# A minibinder for the LytTR-type domain of VPA0021

The target was the HTH LytTR-type domain of VPA0021, an uncharacterized response regulatory protein from Vibrio parahaemolyticus serotype O3:K6. Its site combined an exposed strand edge with an adjoining surface of aromatic, aliphatic and charged side chains.

Target sequence: IKATQGDDIHLIATSDVLYFKAEEKYVSVYAQQGKGEVQEYLIRTSLKELIGQLNPEQFWQVHRSSVVQVSKISKVNKDFAGRMFVYVGETKLPVSRASQSLFKGM

Starting binder, 67 residues: SEEDVTIDAAEWRRILQEYQQALRQYRQQGGGNEEDAAGFRRAQQYLWNQLERAFEEAAKEKKKKNS

Backbone model:
Amino acid sequence: IKATQGDDIHLIATSDVLYFKAEEKYVSVYAQQGKGEVQEYLIRTSLKELIGQLNPEQFWQVHRSSVVQVSKISKVNKDFAGRMFVYVGETKLPVSRASQSLFKGM
Amino acid sequence: SEEDVTIDAAEWRRILQEYQQALRQYRQQGGGNEEDAAGFRRAQQYLWNQLERAFEEAAKEKKKKNS
Repeated sequence: IKATQGDDIHLIATSDVLYFKAEEKYVSVYAQQGKGEVQEYLIRTSLKELIGQLNPEQFWQVHRSSVVQVSKISKVNKDFAGRMFVYVGETKLPVSRASQSLFKGM
Repeated sequence: SEEDVTIDAAEWRRILQEYQQALRQYRQQGGGNEEDAAGFRRAQQYLWNQLERAFEEAAKEKKKKNS
């Protein structure tokens, strides 16, 4: 994956990606190489276009704006209101009820 | 909060491994196109069902502990 950080273009292995987050005009890529810090990169694309290029076996859309690499999820939580969250590294991401219903209804 | 339910890391890892195993089995059975897509969806549904069961069991254990 080609992504931007500052003025530089980086080639990011999909195996290093923790998750993608859609923003207004770009997608943020959060990746971690080995035991390094999580780095943020940018891709000027839509999340829909990006999802079409990802392996759906490995990447799971948990929210309209979030796609996570399933193998990078470290734990799963559900709160008292029934809201579901996944953790990738130290980051807690919400799982939308629409995403949960879509997968259950398949 | 006191009613939050977490699937422990070992249990999540086990569920994830079963998902990955199911994907490999669908691939080996000759799916390489649309059949892979259908197999993927079935494996994904299986993972969600396992998550739901794990949450129910964890919630049951927490309720029992609190009573």

All structures and effects on binding described here were calculated, and only experiments could confirm them.

The binder's short strand paired with the target strand at Val76 and Lys78. Its first helix set Trp12 and Leu16 against the target near Val70 and reached along to target Glu57, while its second helix covered target Trp60, Met84, Phe103 and Lys104. Each step made substitutions in the baseline, the best binder design up to that point.

## The second helix and the strand edge

Step 1 changed glutamine 44 to arginine and glutamine 45 to arginine, and predicted binding was improved. Binder Gln44 had touched target Phe103, whereas Arg44 also reached target Trp60, plausibly because its long chain and flat, charged tip suit aromatic rings. Binder Arg45 stayed against target Lys104 but lost the glutamine's hydrogen bonds to the target backbone. Neither substitution was tested alone, and both entered the baseline.

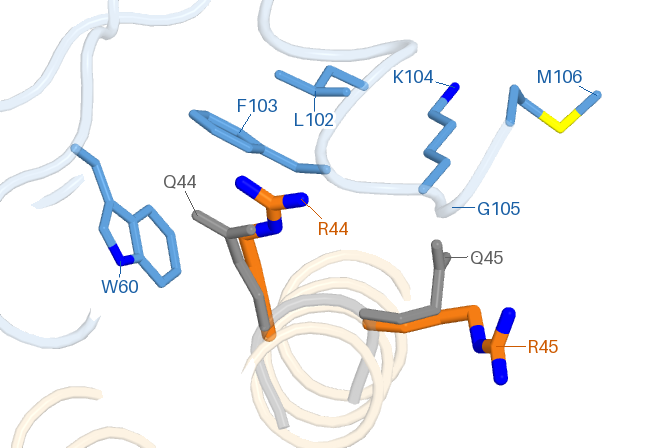
Glutamines 44 and 45 to arginine, with old side chains in gray, new ones in orange and target residues, including Trp60, Phe103 and Lys104, in blue. In every panel, a dashed line is a polar contact in that particular model; only those that persist from model to model count as bonds in the text.

In step 2, glutamate 3 to asparagine with phenylalanine 40 to leucine scored slightly below the baseline. Binder Asn3 only grazed target Phe80, where the glutamate had rested, and the leucine kept the phenylalanine's contacts with target Pro56 and Glu57. Binder Tyr19 and Arg44 both lost contact with target Trp60, which may explain the small decline.

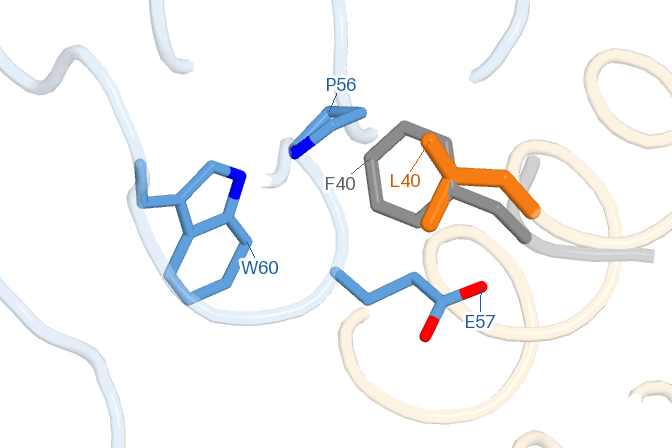
Phenylalanine 40 to leucine, beside target Pro56, Glu57 and Trp60.

Step 3 combined glutamate 52 to methionine with phenylalanine 55 to leucine, leaving predicted binding about unchanged. Binder position 52 traded a salt bridge with target Lys104 for nonpolar contact with target Met84. Binder Phe55 had spanned target Val76, Asn77 and Lys78, while the leucine reached only Lys78. Gains and losses may have cancelled, and the baseline stood.

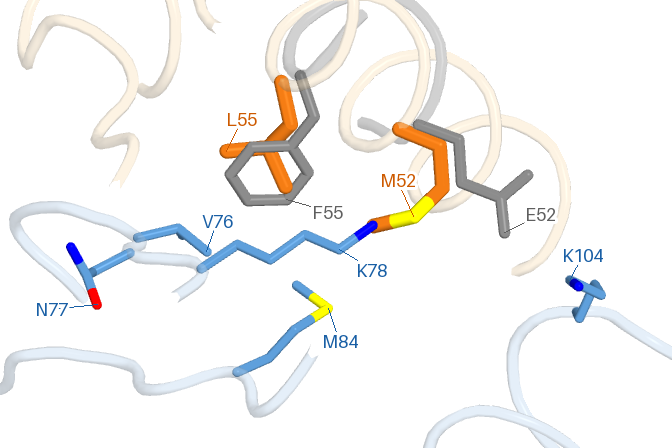
Phenylalanine 55 to leucine and glutamate 52 to methionine, near target Lys78, Met84 and Lys104.

Isoleucine 7 to valine, phenylalanine 40 to leucine and phenylalanine 55 to leucine made up step 4, which scored about level with the baseline. Binder position 7 held target Val76 through a backbone hydrogen bond, which valine preserved. Binder Leu40 still met target Pro56 and Glu57, and binder Leu55 again touched only target Lys78. The smaller side chains appeared tolerable together but were not kept.

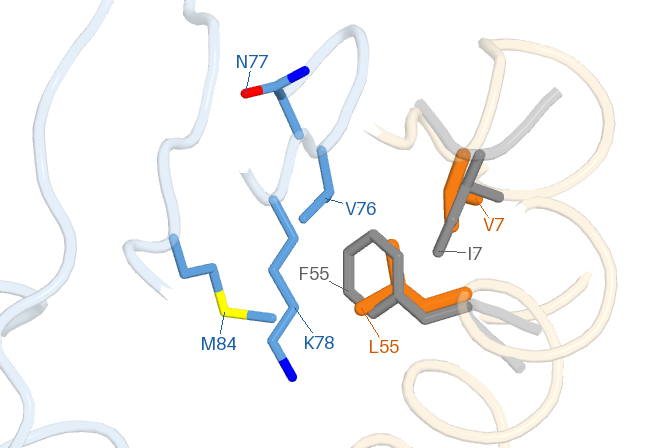
Phenylalanine 55 to leucine and isoleucine 7 to valine, along target Val76, Asn77 and Lys78.

Step 5 changed aspartate 4 to tyrosine, arginine 44 to leucine and leucine 47 to phenylalanine, and the calculation had no clear preference. The aspartate had touched target Asp79; the tyrosine also spread over target Asn77, Lys78, Phe85 and Lys92, hydrogen bonding to the last. Binder Leu44 and Phe47 both stayed on target Trp60. However, binder Val5 and Thr6 lost their hydrogen bonds to target Asn77, perhaps offsetting the broader packing. Nothing was carried forward.

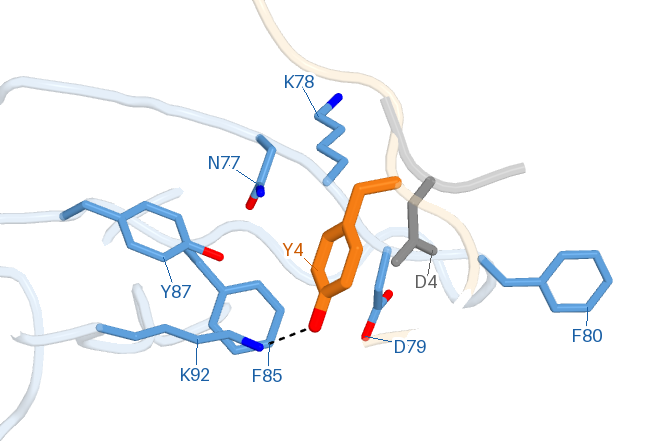
Aspartate 4 to tyrosine, with target Asn77, Asp79, Phe85 and Lys92.

With leucine 47 to isoleucine, leucine 51 to phenylalanine and phenylalanine 55 to serine, step 6 was less likely to bind, by the model. The binder could not be placed reliably, so there were no new contacts to interpret. In the baseline, binder Leu47 lay on target Trp60, binder Leu51 on target Val76 and Met84, and binder Phe55 along the target strand. Extra bulk at 51 or a small polar group at 55 could have upset this largely nonpolar layer.

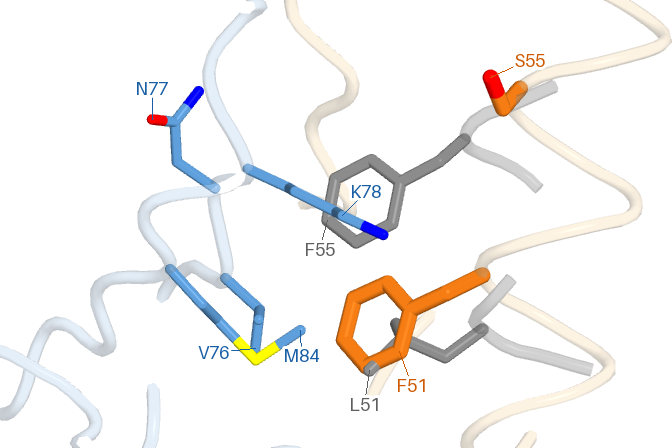
Phenylalanine 55 to serine and leucine 51 to phenylalanine, with target Val76, Lys78 and Met84.

Step 7 brought together glutamate 3 to asparagine, leucine 47 to alanine and phenylalanine 55 to leucine, and scored far above the baseline. Binder Asn3 kept the contact with target Phe80, the alanine nearly withdrew from target Trp60, and the new leucine retained only target Lys78. Elsewhere, binder Ala9 gained a backbone hydrogen bond and packing with target Ser74, and binder Asp4 bonded to target Asn77, although binder Val5 and Trp12 each lost a hydrogen bond.

Less bulk on the second helix may have let the binder settle differently. Ala47 was the only substitution not tried before, but its effect could have depended on the other two. All three joined the baseline.

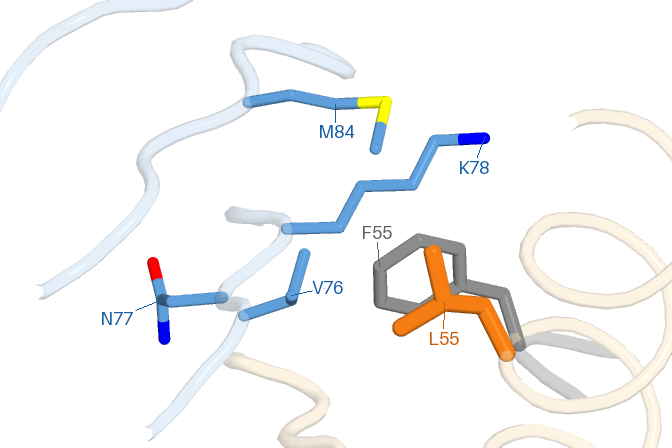
Phenylalanine 55 to leucine, with target Val76, Asn77, Lys78 and Met84.

## The aromatic patch and its polar surroundings

In step 8, glycine 32 to serine with arginine 44 to glutamine was strongly disfavored by the calculation. Binder Arg44 had by then covered target Trp60, Leu102 and Phe103, and glutamine no longer reached Leu102. Binder Tyr19 also exchanged its hydrogen bonds to target Glu57 and Trp60 for one to target Pro56. Binder position 32 had no lasting target contact either way, but replacing a loop glycine can strain a turn, so either substitution could have been responsible.

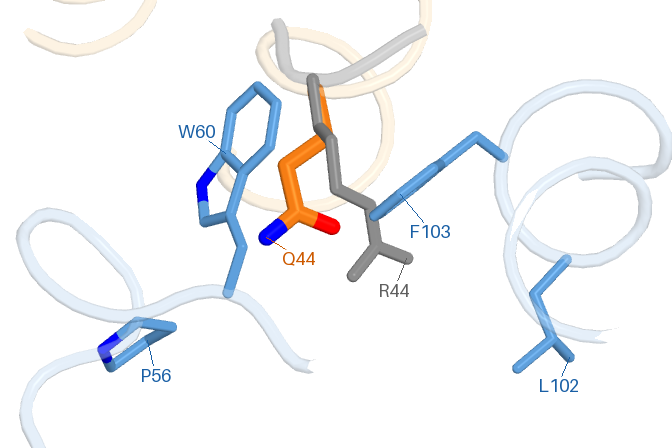
Arginine 44 to glutamine, beside target Trp60, Leu102 and Phe103.

Step 9 paired isoleucine 7 to valine with glutamate 56 to aspartate, giving what was expected to be a slightly stronger binder. The valine preserved the backbone hydrogen bond to target Val76, and the aspartate just brushed target Lys78, where the glutamate had made no stable contact. These contacts did not explain the gain. Both substitutions were carried forward.

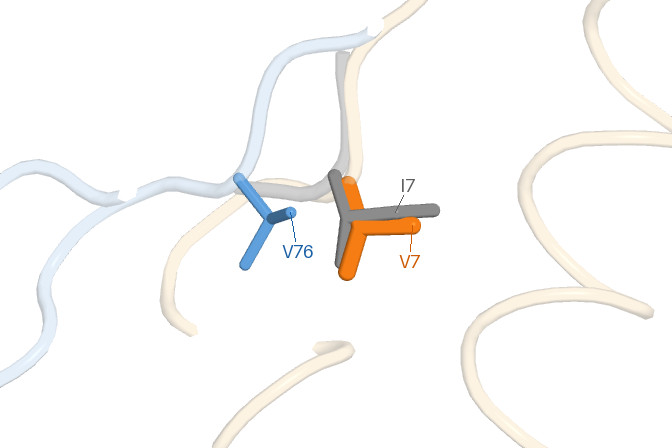
Isoleucine 7 to valine, opposite target Val76.

Aspartate 4 to serine, alanine 38 to arginine and phenylalanine 40 to leucine followed in step 10, and predicted binding was reduced. The serine kept contact with target Asp79 and added a hydrogen bond to target Asn77, and backbone bonding along the strand increased. Binder position 38 remained clear of the target, and the leucine stayed on target Pro56 and Glu57. Binder Arg44 lost target Leu102, however, hinting that the cost lay along the second helix.

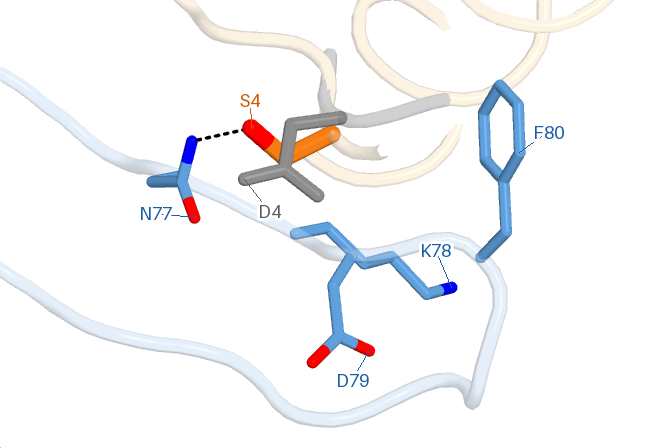
Aspartate 4 to serine, alongside target Asn77 through Phe80.

Step 11, arginine 27 to lysine with glutamate 52 to methionine, was about as likely to bind as the baseline, by the model. Lysine maintained the salt bridge to target Glu57, suggesting that either positive side chain could serve. Methionine again swapped the salt bridge with target Lys104 for contact with target Met84. Neither was adopted.

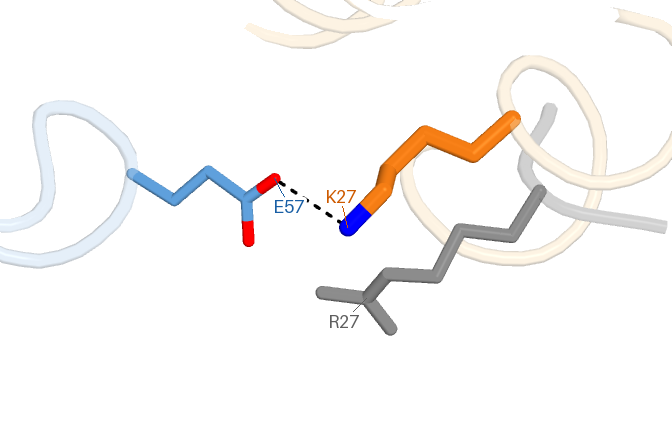
Arginine 27 to lysine, facing target Glu57.

## The amino terminus and the helical face

Step 12 changed asparagine 3 to leucine and phenylalanine 40 to leucine, and scored far below the baseline. Binder Leu3 rested on target Phe80, which the asparagine had only skimmed in this baseline, and binder Leu40 kept the usual partners. Contacts were lost between binder Thr6 and target Asn77, binder Arg44 and target Leu102, and binder Arg45 and target Lys104. Those losses may have contributed, though they did not readily account for so large a drop.

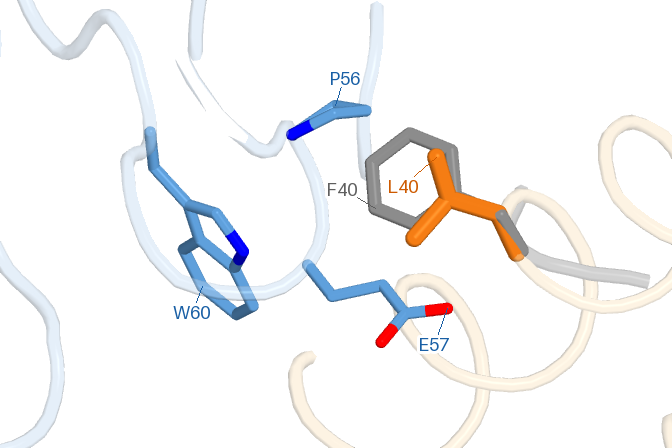
Phenylalanine 40 to leucine, near target Pro56, Glu57 and Trp60.

Aspartate 4 to leucine, alone in step 13, was expected to make a weaker binder. Leucine touched target Asn77 as well as Asp79, and the strand region gained hydrogen bonds, but binder Glu52 lost its salt bridge to target Lys104. A purely nonpolar side chain was probably a poor match for these polar neighbors.

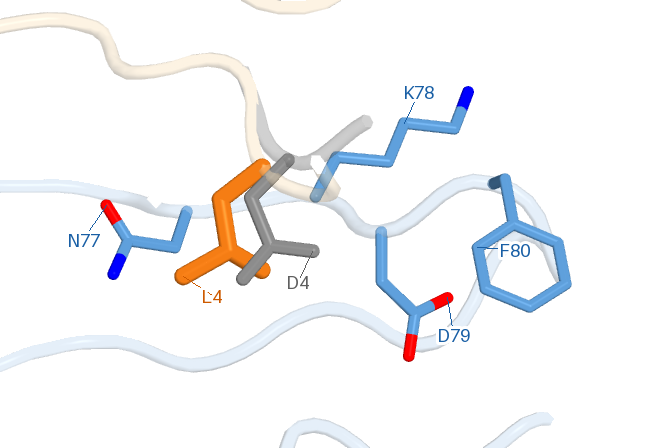
Aspartate 4 to leucine, beside target Asn77 and Asp79.

In step 14, alanine 9 to threonine, leucine 23 to histidine and tryptophan 48 to leucine sharply reduced predicted binding. No dependable arrangement of the complex emerged. Binder Trp48 had bridged target Met84, Gln100, Phe103 and Lys104, a surface that leucine could hardly fill. That made it a plausible cause, but binder Ala9 had sat against target Ser74 and binder Leu23 against target Glu57, and the effects could not be separated.

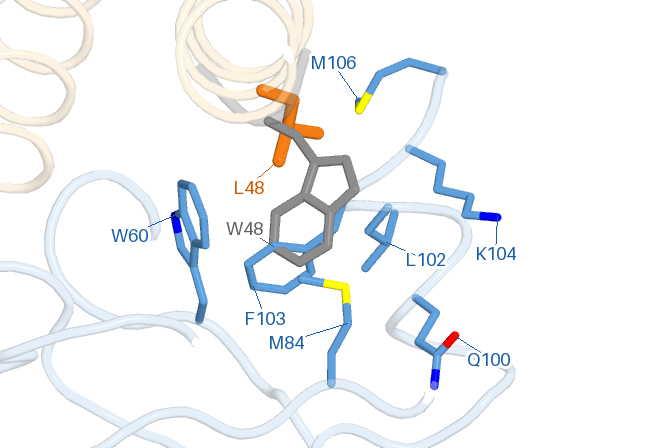
Tryptophan 48 to leucine, with target Met84, Gln100, Phe103 and Lys104.

Step 15 combined asparagine 3 to glutamate, glutamate 35 to aspartate and phenylalanine 40 to leucine, and the calculation disfavored it. Binder position 3 gave up its light contact with target Lys78 and Phe80, while position 35 remained outside the interface. Binder Leu40 still met target Pro56 and Glu57, but binder Arg44 lost target Leu102, as in steps 10 and 12. The phenylalanine may have helped to position this stretch of helix.

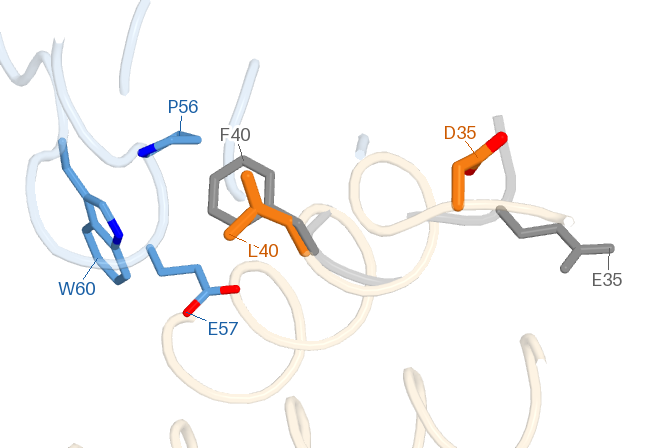
Phenylalanine 40 to leucine and glutamate 35 to aspartate, with target Pro56, Glu57 and Trp60.

Step 16 changed only aspartate 4 to serine, and predicted binding was slightly improved. Serine stayed against target Asp79 and hydrogen bonded to target Asn77, while the backbones of binder Asn3 and Val5 gained bonds to target Phe80 and Asn77, respectively. A small, neutral, polar group probably suited the strand and removed a like charge beside Asp79. It was kept, and it implied that the decline in step 10 came from including Arg38, Leu40 or both in the binder.

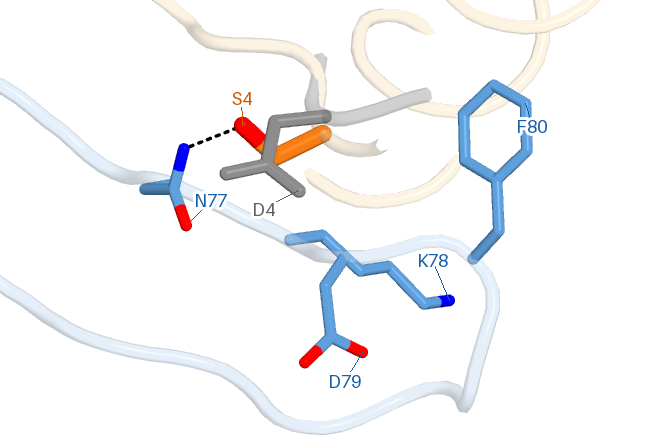
Aspartate 4 to serine, with target Asn77, Lys78, Asp79 and Phe80.

## The whole interface

The design from step 16 was the best overall, scoring far above the start with a confidently predicted interface. It carried Asn3, Ser4, Val7, Arg44, Arg45, Ala47, Leu55 and Asp56.

Final binder sequence: SENSVTVDAAEWRRILQEYQQALRQYRQQGGGNEEDAAGFRRARRYAWNQLERALDEAAKEKKKKNS

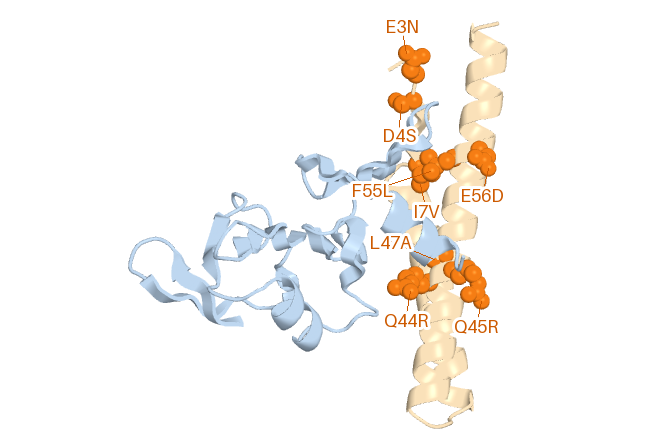
The final complex, with the target in pale blue, the binder in pale orange and side chains that differ from the start as orange spheres.

The predictions favored a binder whose backbone, from position 3 to 9, hydrogen bonded along target Ser74 to Phe80. At binder position 4, the only one varied alone, small polar serine was preferred to aspartate, and aspartate to leucine. On the first helix, the favored design retained aromatic Trp12 and Tyr19 against target Trp60, and a positive residue at 27 opposite target Glu57.

On the second helix, the calculation favored long, positive side chains at 44 and 45, over target Trp60 and Leu102 to Lys104, with the large Trp48 retained beside them. The largest predicted gain came with smaller side chains at binder positions 47 and 55 together with Asn3, so more packing was not reliably better. Combinations that replaced binder Gly32 and Arg44, Trp48 or Leu51 were disfavored, and none containing leucine at 40 scored above its baseline. The predictions argued for avoiding those changes, although none was tested in isolation.